# Exploring a nanobody against a bacteriocin immunity protein

The target is a bacteriocin immunity protein from bacteria.

Target sequence: MSQLTRTELIELVERIISAEGSEAEIDDWLTIVQQHVPHPEISNLIFWNEEEWTATQIVDEVLAYQPIILPPPS

Starting nanobody, numbered sequentially along the chain: EVQLVESGGGLVQAGGSLRLSCAASGFELFRYTMGWYRQAPGKQRVVVASIALPNLTRYPDSVKGRFTISRDNAKNTVYLQMNSLKPEDTAVYYCAKYKRNGSSPDHWGQGTQVTVSS

Backbone model:
Amino acid sequence: MSQLTRTELIELVERIISAEGSEAEIDDWLTIVQQHVPHPEISNLIFWNEEEWTATQIVDEVLAYQPIILPPPS
Amino acid sequence: EVQLVESGGGLVQAGGSLRLSCAASGFELFRYTMGWYRQAPGKQRVVVASIALPNLTRYPDSVKGRFTISRDNAKNTVYLQMNSLKPEDTAVYYCAKYKRNGSSPDHWGQGTQVTVSS
């Protein structure tokens, strides 16, 4: 799977927030973001943000969320 | 200018169904989160459904499984299908348009009365 940089993620989230596409394109962009950062609240942060965060603030919040990756047993 | 016009309210017996419509003008409906709110006499207006994308909807537990929000982008119209209605659902129902990237409405319709008799 391709990796997205922080800047690329910010751009995608900005496109979603600006709604600059068809409904299907917006859904695809959200899917891409969700696949790269499995933050359980990403759709809430984008569509139901109570504090009206910027794309940068949203991305920085979701990048702070990391799944725990256990090291292999030795 | 943004206008929202609700219709479809009325009197219905408990267990019955109603479908509310909200005709939108002045903006492209699909670009915004839309919601349905209700206000019973003497109570605060509360959300009962919201929709951001066709598969991205939210409902409070009190109506989950009974109410369905949907939209028809070609008609620029939002719907609320209300099934298994209860007397506690009696309220004025309002259509709302949200601000971009926010959780608060910036425009409201006039409201339509729903009365559920026992």

All structures and binding outcomes here come from computation, and none has been measured in an experiment.

## Round 1

What does L56N do in the nanobody's second binding loop, CDR2?

Prediction: Predicted binding is essentially unchanged. Neither the hydrophobic leucine nor the polar asparagine gives a reliable placement on the target, so there are no contacts to compare. The starting design remains the template, the best design so far.

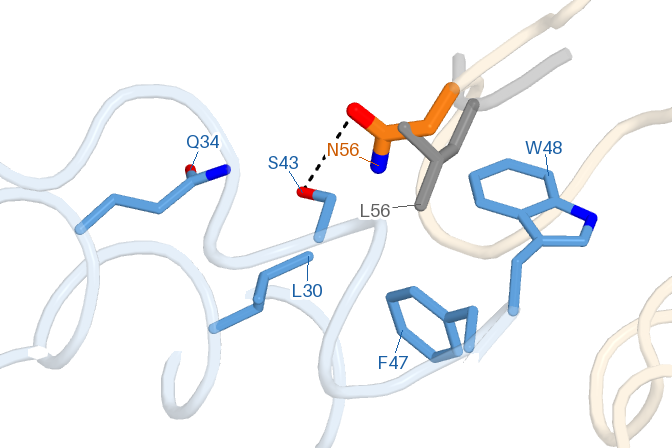
L56N is shown with the old side chain in gray, the new one in orange, and target L30, F47 and W48 in blue. Each close-up shows one of several predicted models, with close polar atoms joined by dashes; the discussion ignores those that don't recur across predictions.

## Round 2

How does R31W in CDR1 fare together with L53R and R58Y in CDR2?

Prediction: The variant comes out behind in the prediction. Two arginines become aromatic and a leucine becomes charged, but without a dependable model of either complex, the cause is unclear. The template stays.

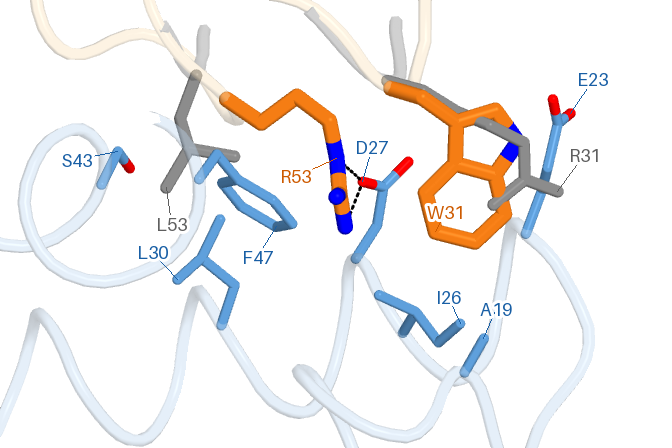
L53R and R31W appear near target A19, I26, D27 and F47, with the earlier binder overlaid on the new pose.

## Round 3

What happens when L53D and R58T in CDR2 join R100Y and S103D in CDR3?

Prediction: Predicted affinity decreases, and the replacements are dropped. Removing two arginines and adding two aspartates makes the binder more negative, which may suit this acidic target poorly. Its placement is too uncertain to check that idea.

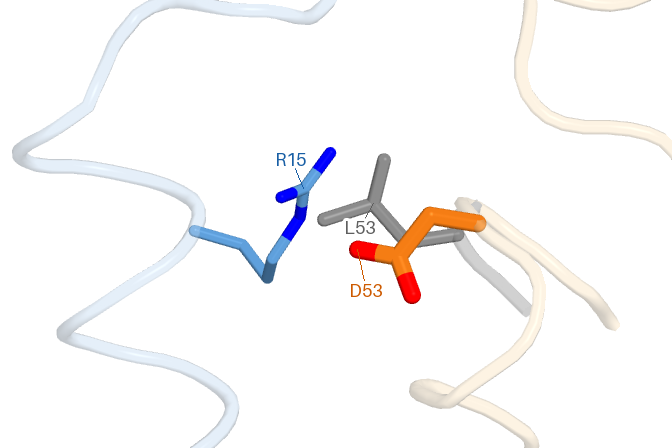
L53D is drawn beside target R15, with the earlier binder superimposed on the new pose.

## Round 4

What follows from F30W and R31K in CDR1, plus G102Y and S103K in CDR3?

Prediction: This design is expected to be a weaker binder and is set aside. Both loops gain bulk, but the nanobody still has no trustworthy position on the target, and no single replacement can be blamed.

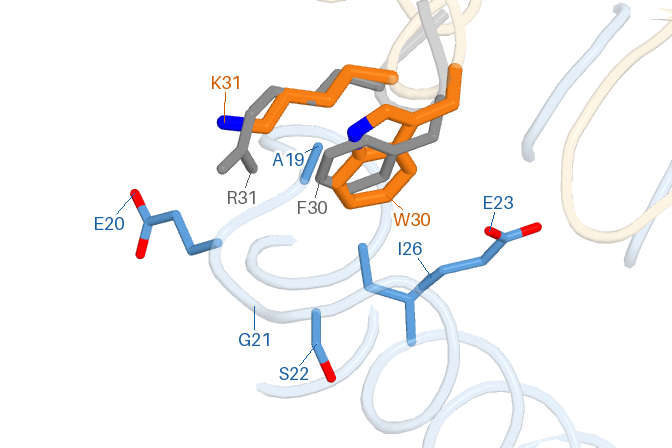
F30W and R31K are shown with target A19 through E23 and I26.

## Round 5

How does the design respond to P54A in CDR2?

Prediction: Predicted binding is stronger, and P54A enters the template. The previously uncertain complex now has a credible arrangement, with binder A54 resting against D27 in a target helix. Alanine frees the backbone from proline's ring and restores an amide hydrogen, either of which may help the loop settle beside the aspartate.

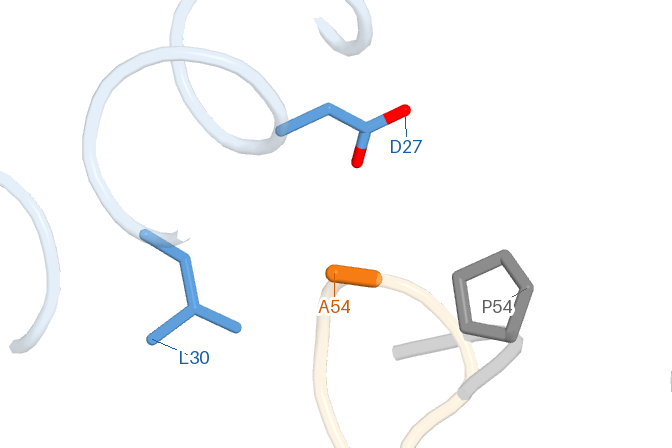
P54A appears near target D27 and L30, with the earlier binder laid over the new pose.

## Round 6

What is the effect of N101G in CDR3?

Prediction: Predicted affinity increases, so the template takes on N101G. The asparagine lies against target I17 and hydrogen-bonds to the backbone of target S18, whereas glycine only grazes I17. Lost contacts do not explain a gain, but glycine's small size and flexibility may let the loop sit with less strain.

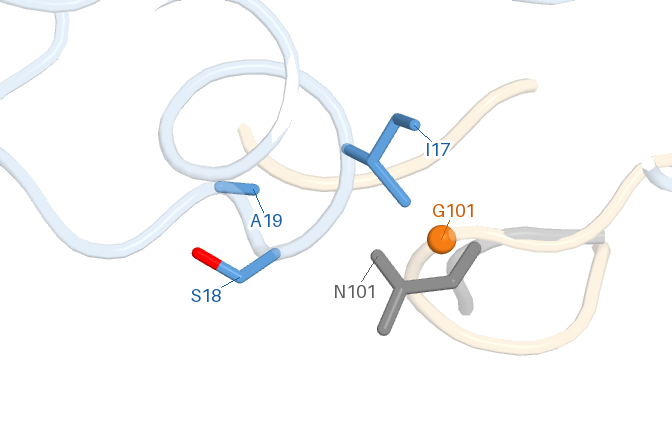
N101G is shown beside target I17, S18 and A19.

## Round 7

What does G102R do in CDR3?

Prediction: The variant comes out level in the prediction, leaving the template as it is. Glycine only brushes target F47 and E52, while arginine leans on E52 and forms a salt bridge with it. The cost of desolvating the charges and restraining a long side chain may offset their attraction.

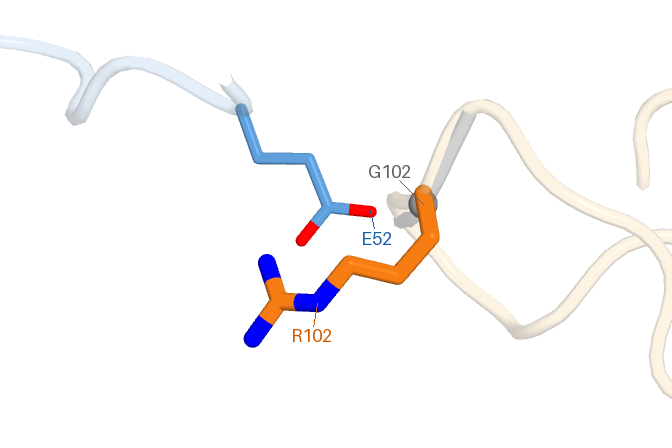
G102R is drawn with target E52.

## Round 8

How do R31W in CDR1, L56W in CDR2, and G102K and S104K in CDR3 fare together?

Prediction: Predicted binding is far weaker, and the template is retained. In the template, binder R31 hydrogen-bonds to the backbone of target A19 and G21, and binder L56 nestles against target L30 and F47. Binder G102 and S104 make only glancing contacts.

The variant can no longer be placed reliably. Tryptophan might disrupt the hydrogen bonds at position 31 or crowd the hydrophobic contact at 56, but these effects cannot be separated from those of the lysines.

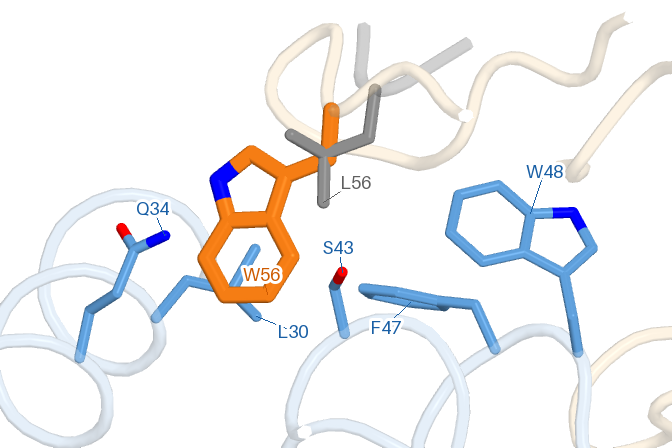
L56W is shown among target L30, Q34, S43, F47 and W48.

## Round 9

What changes with S103R in CDR3?

Prediction: Predicted affinity holds about steady, and the template keeps serine. Serine sits against target W48 and N49, hydrogen-bonds to the N49 backbone, and uses its own backbone to bond with target E52. Arginine instead bonds to the backbone of target I46 and W53 while lying along W48, N49 and E52. This looks like an even trade of polar contacts.

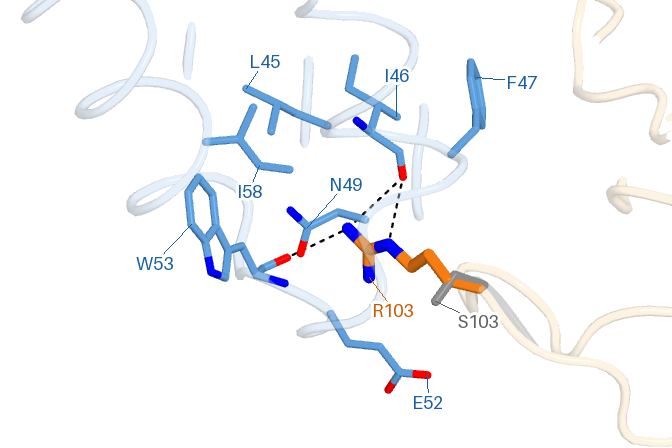
S103R appears with target I46, N49, E52 and W53.

## Round 10

What comes of combining T33V in CDR1, L53P in CDR2 and R100I in CDR3?

Prediction: The combination comes out ahead in the prediction and becomes the template. Binder T33 only skims target F47 and W48, whereas valine presses against F47. Binder P53 keeps leucine's contact with F47 but loses that with target I26. At position 100, hydrogen bonds to the backbone of target S18 and A19 give way to packing against S18. Binder S103 also shifts from target W48 and N49 toward E50 and E52.

A more hydrophobic surface beside the F47 ring plausibly helps, though this round isolates none of the replacements.

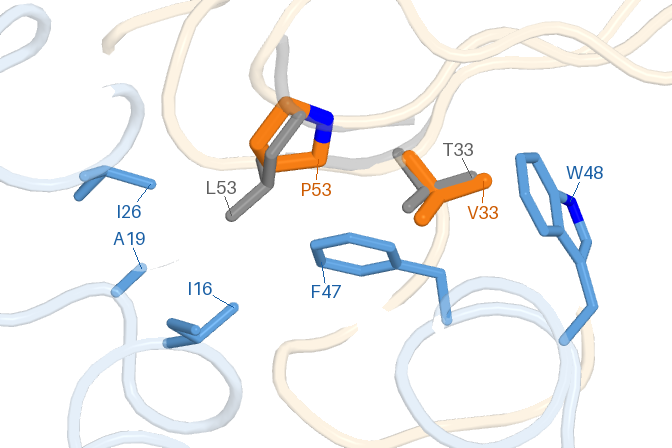
L53P and T33V are shown near target I26, F47 and W48.

## Round 11

How does Y32N in CDR1 fare with G102R and S103R in CDR3?

Prediction: Predicted binding is about the same, so the template stands. Neither residue at binder position 32 holds a lasting target contact. Binder R102 adds a salt bridge to target E52, while R103 keeps most of serine's contacts but loses its side-chain hydrogen bond to E52. Binder P53 gains target I26, and binder I100 moves from target S18 to I17 and F47. The gains and losses may cancel.

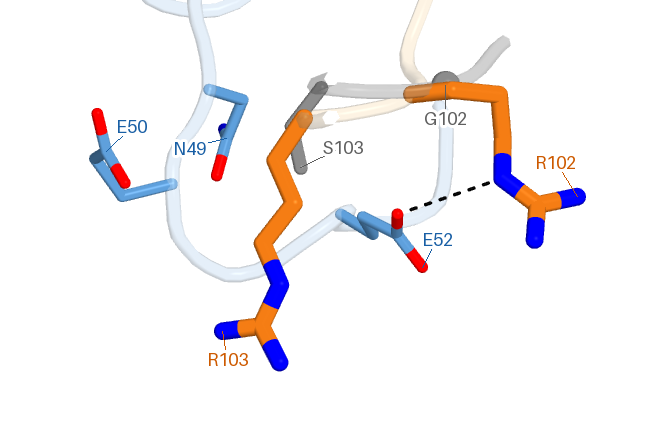
S103R and G102R are drawn with target N49, E50 and E52.

## Round 12

What happens when Y32N, G102R and S103R are accompanied by Y98L in CDR3?

Prediction: This design is expected to be a stronger binder, and all four replacements pass into the template. Binder R102 replaces glycine's faint contacts with packing and a salt bridge at target E52. Binder R103 loses serine's side-chain bond to E52 but bonds to the backbone of target E50. Binder I100 leaves target S18 for the hydrophobic I17, I46 and F47.

Only Y98L distinguishes this variant from that of round 11, so it makes the difference in this setting. Neither tyrosine nor leucine there touches the target consistently, which suggests an indirect effect, perhaps on the shape of CDR3.

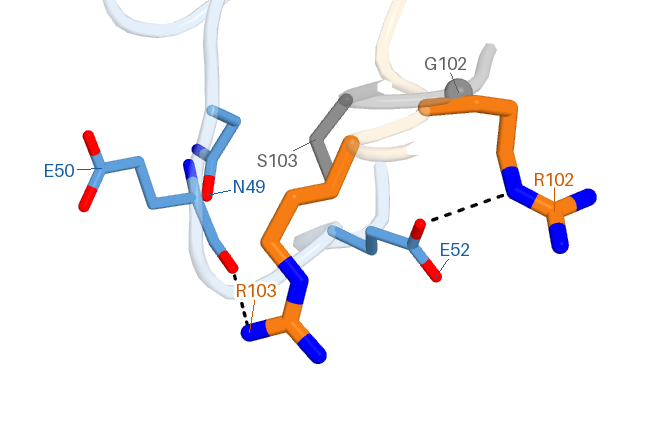
S103R and G102R appear in this variant beside target N49, E50 and E52.

## Round 13

What does R31Y do in CDR1?

Prediction: Predicted affinity decreases sharply, and the template keeps arginine. Tyrosine still rests on target A19 and bonds to the backbone of target G21, but the hydrogen bond to A19 disappears. Elsewhere, binder I100 loses target I46, while binder G101 gains a backbone bond to target F47. Arginine's branched tip can donate hydrogen bonds to several carbonyls, which probably suits this target loop better than a single hydroxyl.

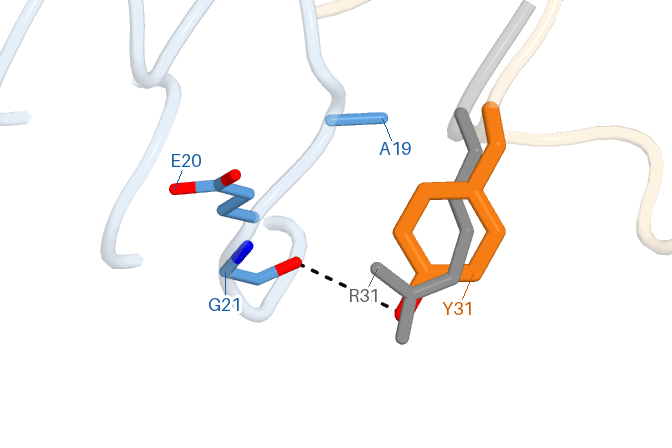
R31Y is shown next to target A19, E20 and G21.

## Round 14

How does the design respond to I100R, which restores the starting residue in CDR3?

Prediction: It comes out far behind in the prediction, so isoleucine stays. Arginine abandons target I17, I46 and F47 for a hydrogen bond to the S18 backbone, contact with A19 and a salt bridge with E20. Binder V33 loses target W48, although binder L56 and R103 gain target L30 and N49, respectively. Covering the hydrophobic patch appears to be worth much more than these new contacts.

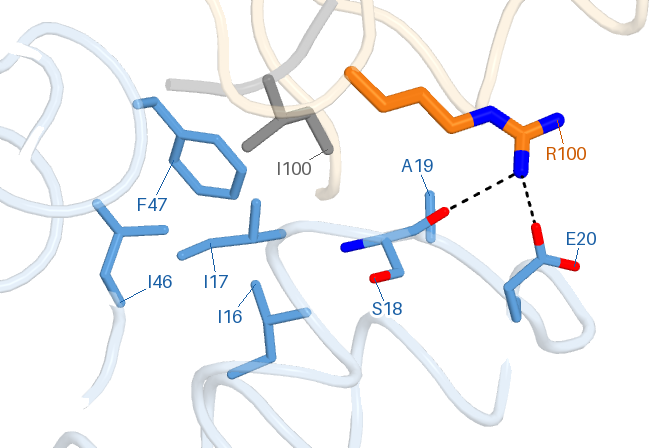
I100R is drawn among target I17, S18, E20, I46 and F47.

## Round 15

What follows from V33P in CDR1, P53L in CDR2 and R102G in CDR3?

Prediction: A much weaker binder is expected, and the template is unchanged. Binder V33 and P53 both meet target F47 in the template, and R102 pairs with target E52, but the variant has no dependable placement. Leucine at 53 and glycine at 102 both occur in earlier well-placed designs, so suspicion falls on proline distorting the backbone at 33, though it is not tested alone.

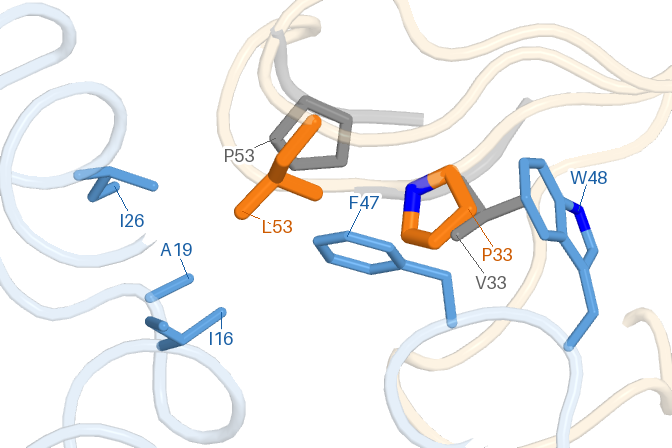
P53L and V33P appear near target I26, F47 and W48.

## Round 16

What is the effect of G101H in CDR3?

Prediction: Predicted binding is weaker, and glycine is kept. Glycine lightly touches target I46, F47, N49 and E52. Histidine fits against target I17, E52 and W53 and bonds to the W53 backbone, but binder V33 loses target W48. As with asparagine here, a larger side chain may make local contacts at the expense of the overall fit.

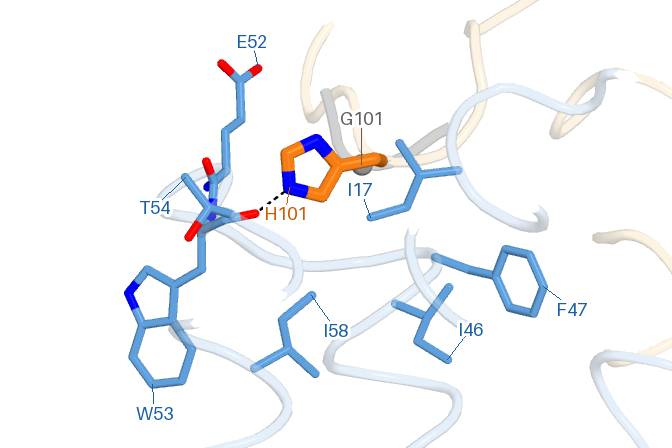
G101H is shown with target I17, F47, E52 and W53.

## What does this target want from a binder?

The best design is that of round 12, carrying Y32N, T33V, L53P, P54A, Y98L, R100I, N101G, G102R and S103R. Its predicted binding is far stronger than the starting design's, and its interface is modelled with moderate confidence.

Final nanobody: EVQLVESGGGLVQAGGSLRLSCAASGFELFRNVMGWYRQAPGKQRVVVASIAPANLTRYPDSVKGRFTISRDNAKNTVYLQMNSLKPEDTAVYYCAKLKIGRRSPDHWGQGTQVTVSS

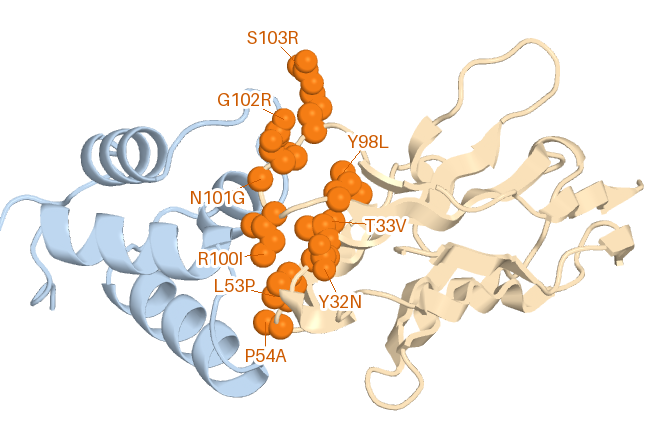
The final complex shows the target in pale blue and the binder in pale orange, with side chains that differ from the start as orange spheres.

The predictions favor a hydrophobic center around target F47 and W48. Binder V33, A52, P53 and L56 cover one or both rings, S50 and R58 flank W48, and I100 reaches target I17, I46 and F47. At the edges, they favor arginine at binder position 31 to donate hydrogen bonds to the target backbone, and alanine at 54, whose backbone bonds to target D27. Binder F30 lies against target S22, E23 and I26, and framework N73 bonds to E23.

Within CDR3, the predictions prefer glycine at 101 and leucine at 98, apparently for loop shape. Binder R102 and R103 engage the target's acidic E50 to E52 stretch, though neither improves predicted binding alone.

The predictions argue against tyrosine at 31, proline at 54, arginine at 100 and larger side chains at 101. Tryptophan at 31 or 56 and proline at 33 are also suspect, but only on evidence from combined replacements. An added hydrogen bond or salt bridge does not by itself promise stronger predicted binding, especially when it costs hydrophobic packing.